Substitutions in an antibody Fv against an Enterobacterales pentapeptide repeat-containing protein

Target, a pentapeptide repeat-containing protein from Enterobacterales: FMLCDFSGADLTGTEFIGCQFYDRDSRQGGNFSRVILKDASFRSCDLSMADFRYASALGLEIRECRAQG

Starting Fv, numbered sequentially along each chain: VH: QVQLQQSGPRLVRPSQTLSLTCAISGDSSDNIVSSDSWIRQSPSRGLEWLGRTFSRLKWSNDYAVSVKSRITVNPDTSRNQFTLQLNSVTPEDTALYYCARLEYDLRGLSLRKSFYWGQGTLVTVSS VL: QSALTQPASVSGSPGQSITISCTGTSSNIGYLDFVNWYQQHPDKAPKVLLYEVDQRPSGVSSRFSGSKSGNTASLTISGLQAEDQADYHCSSLDISGLRVFGGGTKLTVL

All structures and effects described here are computed predictions, and none is measured in the laboratory.

Variant 1. With the starting design as the reference, changing VH leucine 57 to serine and VH glycine 108 to isoleucine is predicted to impair binding severely. In the reference, Leu57 of CDR-H2 rests against target Gly59, and Gly108 of CDR-H3 grazes target Arg53. Serine offers less nonpolar surface and isoleucine restricts the backbone, but the variant cannot be placed reliably on the target, so both explanations are inferences.

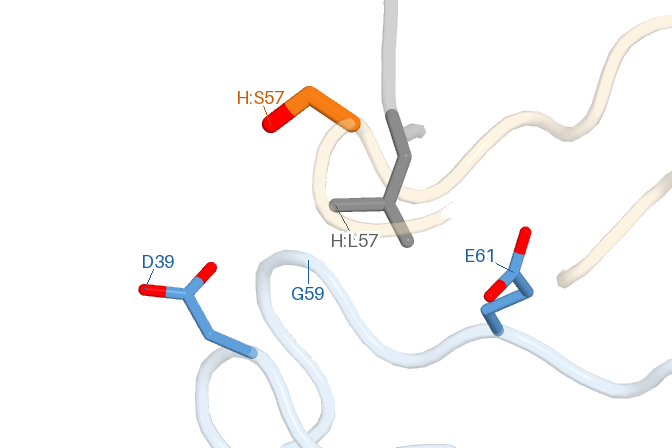
VH leucine 57 to serine, overlaid on the reference pose near target Asp39, Gly59 and Glu61, with the old side chain gray, the new one orange and target residues blue. Only one of the repeated predictions is pictured each time, with dashes for its possible hydrogen bonds; the discussion ignores those that don't recur across predictions.

Variant 2. The combination of VH arginine 52 to serine, phenylalanine 54 to methionine and leucine 57 to isoleucine, all in CDR-H2, is disfavored by the calculation. Beforehand, VH Arg52 forms a salt bridge with target Glu64, and VH Phe54 lies against target Glu61 and Arg63. The new arrangement is uncertain, although losing the charge or the aromatic ring could explain the decline.

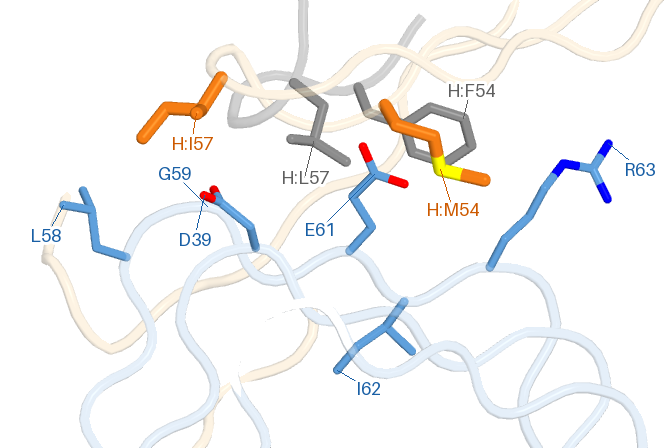
VH phenylalanine 54 to methionine and leucine 57 to isoleucine, with target Gly59, Glu61 and Arg63.

Variant 3. VH phenylalanine 54 to tyrosine and VH leucine 109 to proline are together expected to enhance affinity greatly. VH Tyr54 keeps the ring against target Glu61 and Arg63 and adds a hydrogen bond to Arg63, as its hydroxyl allows. In CDR-H3, Leu109 packs against target Arg53, whereas Pro109 only brushes target Met49, Ala50, Asp51 and Arg53. The gain may come from the hydrogen bond, a stiffer loop or both. This variant becomes the reference.

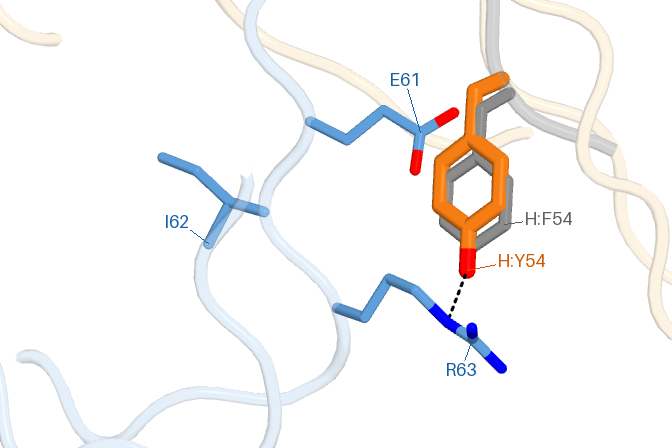
VH phenylalanine 54 to tyrosine, with target Glu61, Ile62 and Arg63.

Variant 4. The calculation strongly disfavors VH arginine 107 to leucine combined with VL leucine 32 to threonine and VL aspartate 54 to asparagine. The original residues, in CDR-H3, CDR-L1 and CDR-L2, make only glancing contact with target Arg53, Ser44 and Gln68, respectively. These contacts do not explain so large an effect, and no dependable pose emerges.

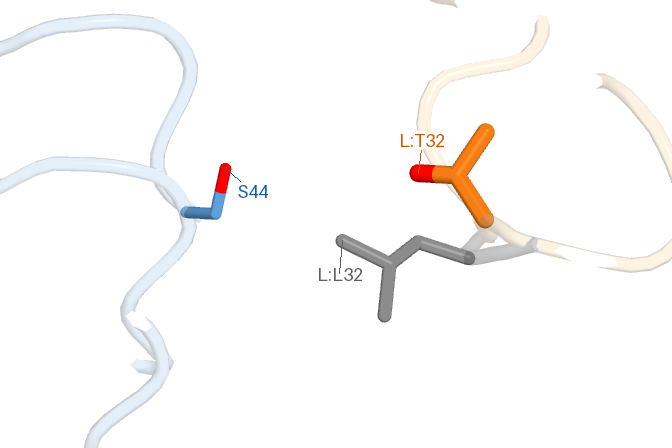
VL leucine 32 to threonine, overlaid on the reference pose near target Ser44.

Variant 5. Changing VH leucine 106 to tryptophan and VH glycine 108 to glutamine, both in CDR-H3, is expected to reduce affinity sharply. VH Leu106 makes a hydrophobic contact with target Phe52, while VH Gly108 skims target Asp51 and Arg53. Both replacements are larger and might crowd or reshape the loop, though their contacts are unresolved.

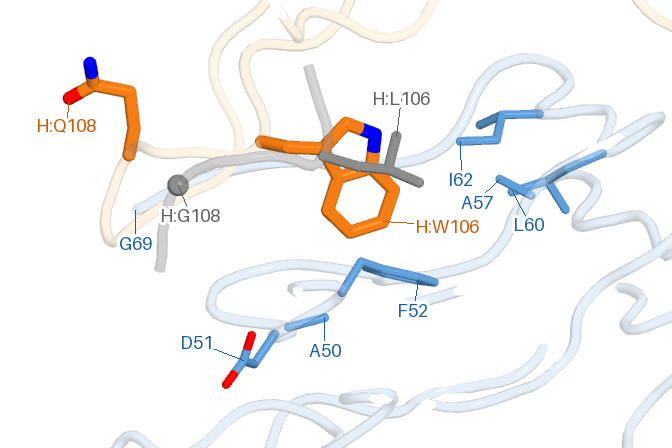
VH leucine 106 to tryptophan and glycine 108 to glutamine, overlaid on the reference pose near target Ala50, Asp51 and Phe52.

Variant 6. VH valine 33 to serine, VH tyrosine 104 to phenylalanine and VL arginine 99 to phenylalanine are jointly predicted to impair binding greatly. Val33 of CDR-H1 sits against target Leu60, Glu61 and Ile62. Tyr104 of CDR-H3 covers target Ile62 and Ala67 and hydrogen-bonds to the Cys65 backbone, while Arg99 of CDR-L3 pairs with target Glu64. The variant has no reliable pose, and the loss of nonpolar surface, hydroxyl or charge could each contribute.

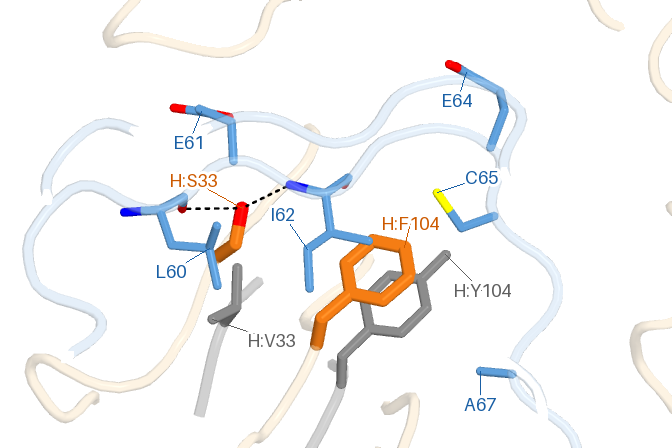
VH tyrosine 104 to phenylalanine and valine 33 to serine, with target Leu60, Ile62, Cys65 and Ala67.

Variant 7. Combining VH arginine 56 to histidine, VH arginine 107 to tyrosine and VL glutamate 52 to alanine is strongly disfavored by the calculation. Both arginines touch the target only lightly, whereas Glu52 of CDR-L2 lies against target Arg66 and hydrogen-bonds to Gln68 and the Ala67 backbone. An alanine side chain cannot form such bonds, a plausible cause that the uncertain pose leaves unconfirmed.

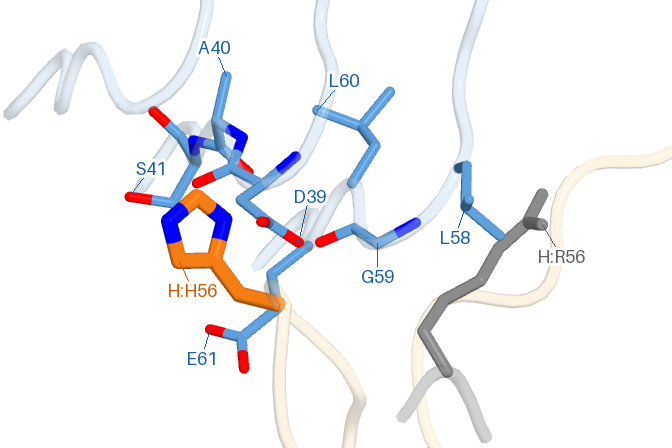
VH arginine 56 to histidine, overlaid on the reference pose near target Leu58, Gly59 and Glu61.

Variant 8. VL glutamate 52 to tyrosine with VL arginine 99 to histidine is expected to reduce affinity substantially. Tyrosine removes the negative charge beside target Arg66, and the shorter, mostly neutral histidine is unlikely to keep the salt bridge to target Glu64. Poorer charge pairing may be responsible, but the new contacts cannot be assigned.

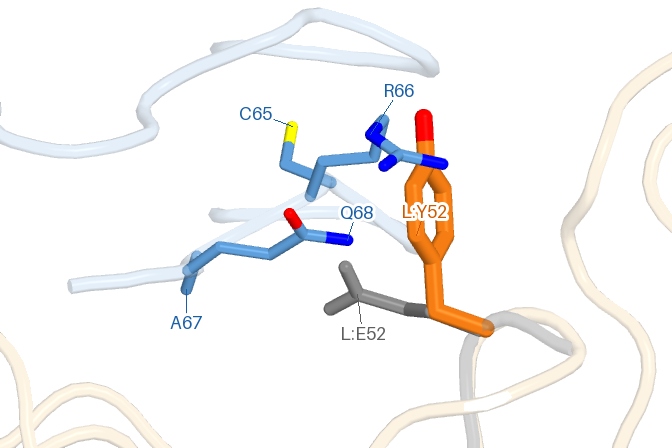
VL glutamate 52 to tyrosine, overlaid on the reference pose near target Arg66, Ala67 and Gln68.

Variant 9. Together, VH tyrosine 104 to arginine, VH leucine 111 to isoleucine and VL phenylalanine 34 to tyrosine are predicted to impair binding severely. Leu111 of CDR-H3 nestles among target Leu47, Phe52 and Ala67, and Phe34 of CDR-L1 lies along target Glu64, Cys65 and Arg66. VH Arg104 would put a charge where the ring meets nonpolar target Ile62 and Ala67. Without a trustworthy pose, the subtler substitutions remain possible causes too.

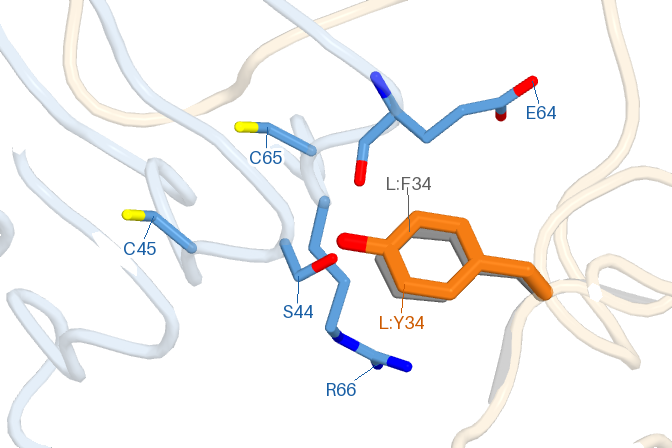
VL phenylalanine 34 to tyrosine, overlaid on the reference pose near target Glu64, Cys65 and Arg66.

Variant 10. The calculation heavily disfavors VH tyrosine 54 to glutamate, VH glycine 108 to tryptophan and VL glutamine 55 to histidine as a set. Glutamate removes the ring lying against target Glu61 and Arg63 and may be repelled by Glu61. Tryptophan adds considerable bulk to CDR-H3, and histidine replaces a CDR-L2 residue touching target Gln68. The resulting geometry is undetermined.

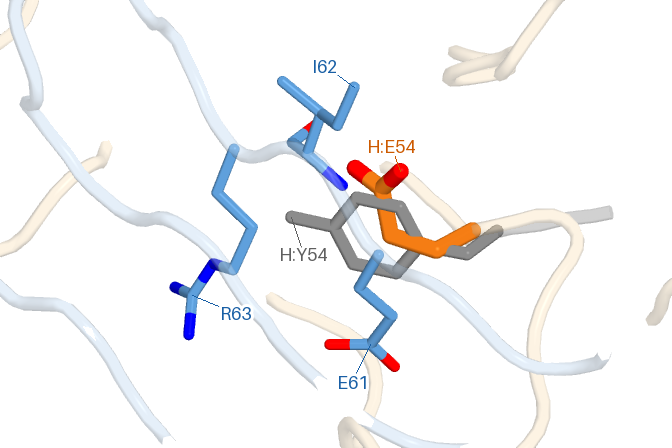
VH tyrosine 54 to glutamate, overlaid on the reference pose near target Glu61, Ile62 and Arg63.

Variant 11. VH valine 33 to serine and VH aspartate 36 to tryptophan, both in CDR-H1, are expected to reduce affinity greatly. Polar serine probably suits target Leu60 and Ile62 less well than valine does. VH Asp36 has no persistent target contact, so tryptophan might act by disturbing the antibody itself. The modelled complex is too uncertain to separate these possibilities.

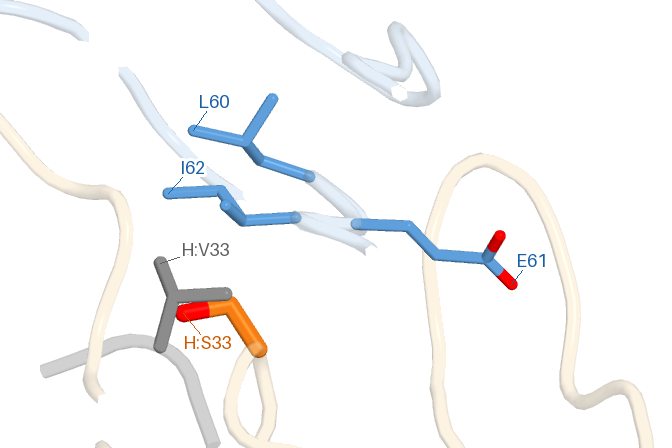
VH valine 33 to serine, overlaid on the reference pose near target Leu60, Glu61 and Ile62.

Variant 12. Introducing VH valine 33 to tyrosine, VH leucine 111 to isoleucine and VL glutamate 52 to glutamine is predicted to impair binding sharply. Tyrosine may be too large beside target Leu60 and Ile62, isoleucine shifts a branch point near target Phe52, and glutamine lacks the charge that complements target Arg66. No pose is secure enough to show which matters.

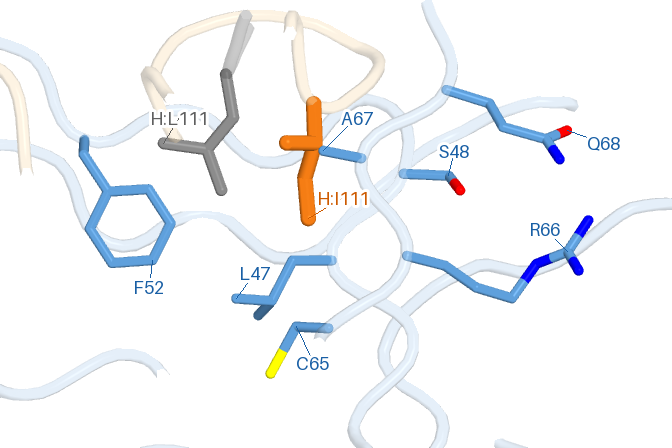
VH leucine 111 to isoleucine, overlaid on the reference pose near target Leu47, Phe52 and Ala67.

Variant 13. VH arginine 52 to lysine, tyrosine 104 to tryptophan and serine 110 to aspartate are, in combination, strongly disfavored by the calculation. Ser110 of CDR-H3 touches target Met49 and hydrogen-bonds to the Gly69 backbone, a setting that may not suit a carboxylate. Lysine has less reach toward target Glu64, and tryptophan may lose the bond to the target Cys65 backbone. These readings rest on the reference, since the variant's placement is unclear.

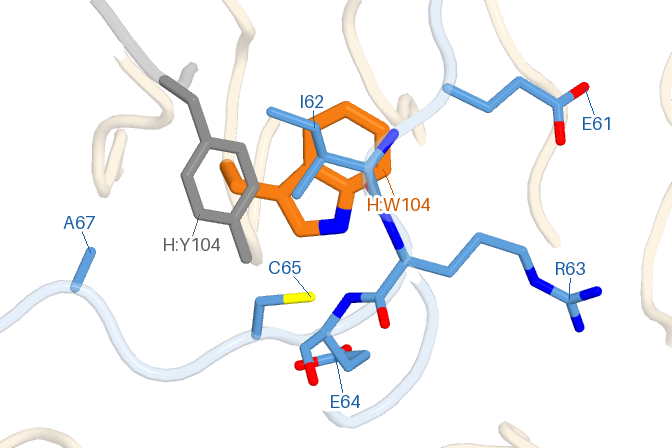
VH tyrosine 104 to tryptophan, overlaid on the reference pose near target Ile62, Cys65 and Ala67.

Variant 14. Changing VH arginine 56 to proline, VH serine 60 to alanine and VL glutamine 55 to histidine is expected to reduce affinity. In CDR-H2, Arg56 grazes target Ala57, Leu58 and Gly59, whereas Pro56 makes no lasting contact. VH Ala60 still brushes target Arg63 but no longer Glu61. VL His55 keeps the contact with target Gln68, and VL Asp33 gains a backbone hydrogen bond with target Arg66. These small shifts do not clearly explain the decline, although proline may distort CDR-H2.

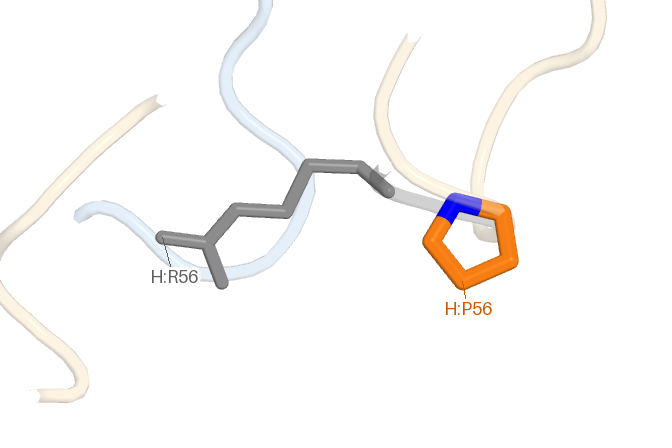
VH arginine 56 to proline, with the reference overlaid on the variant's pose.

Variant 15. VH arginine 56 to glutamine, VL leucine 32 to histidine and VL leucine 93 to serine are jointly predicted to improve binding greatly. Where arginine makes only light contact, VH Gln56 settles against target Gly59 and Glu61, forming a backbone hydrogen bond with the latter. In CDR-L3, Ser93 replaces leucine's packing against target Glu64 with a hydrogen bond, plausibly a better match for a carboxylate. VL His32 has no stable target contact. Elsewhere, VH Trp59 gains contact with target Arg63, VH Tyr54 loses its packing against target Glu61, and VL Arg99 loses its salt bridge to target Glu64. No single substitution can be credited, and all three are carried forward.

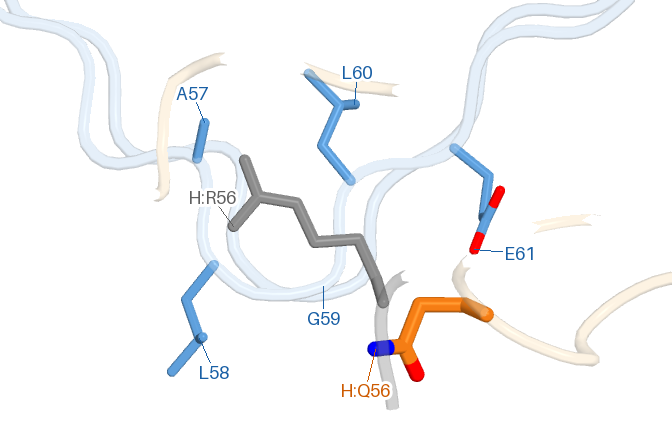
VH arginine 56 to glutamine, with target Ala57, Leu58, Gly59, Leu60 and Glu61.

Variant 15 is the best design, ranking far above the start in the calculation. It carries VH Tyr54, Gln56 and Pro109 and VL His32 and Ser93.

Final Fv: VH: QVQLQQSGPRLVRPSQTLSLTCAISGDSSDNIVSSDSWIRQSPSRGLEWLGRTYSQLKWSNDYAVSVKSRITVNPDTSRNQFTLQLNSVTPEDTALYYCARLEYDLRGPSLRKSFYWGQGTLVTVSS VL: QSALTQPASVSGSPGQSITISCTGTSSNIGYHDFVNWYQQHPDKAPKVLLYEVDQRPSGVSSRFSGSKSGNTASLTISGLQAEDQADYHCSSSDISGLRVFGGGTKLTVL

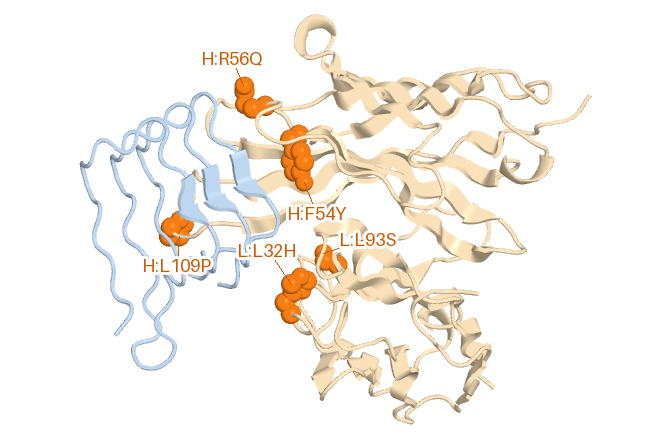
The final complex, with the target pale blue, the binder pale orange and side chains that differ from the start as orange spheres.

The predictions favor a binder that covers target Leu47, Phe52, Leu60, Ile62 and Ala67 with aliphatic side chains at VH 33, 106 and 111 and a tyrosine at VH 104, which, like VH Lys113, also bonds to the target Cys65 backbone. Complementary charges accompany this patch: VH Arg52 meets target Glu64, VH Asp62 meets target Arg63, and VL Asp33 and Glu52 lie by target Arg66. Neutral hydrogen-bonding residues are favored at VH 54 (tyrosine), VH 56 (glutamine) and VL 93 (serine), facing target Arg63, Glu61 and Glu64, respectively.

The calculation disfavors variants that enlarge VH Gly108, reshape the hydrophobic contacts, neutralize VL Glu52, remove the ring at VH 54 or place proline at VH 56. Because every variant combines substitutions, these preferences at single positions remain inferences.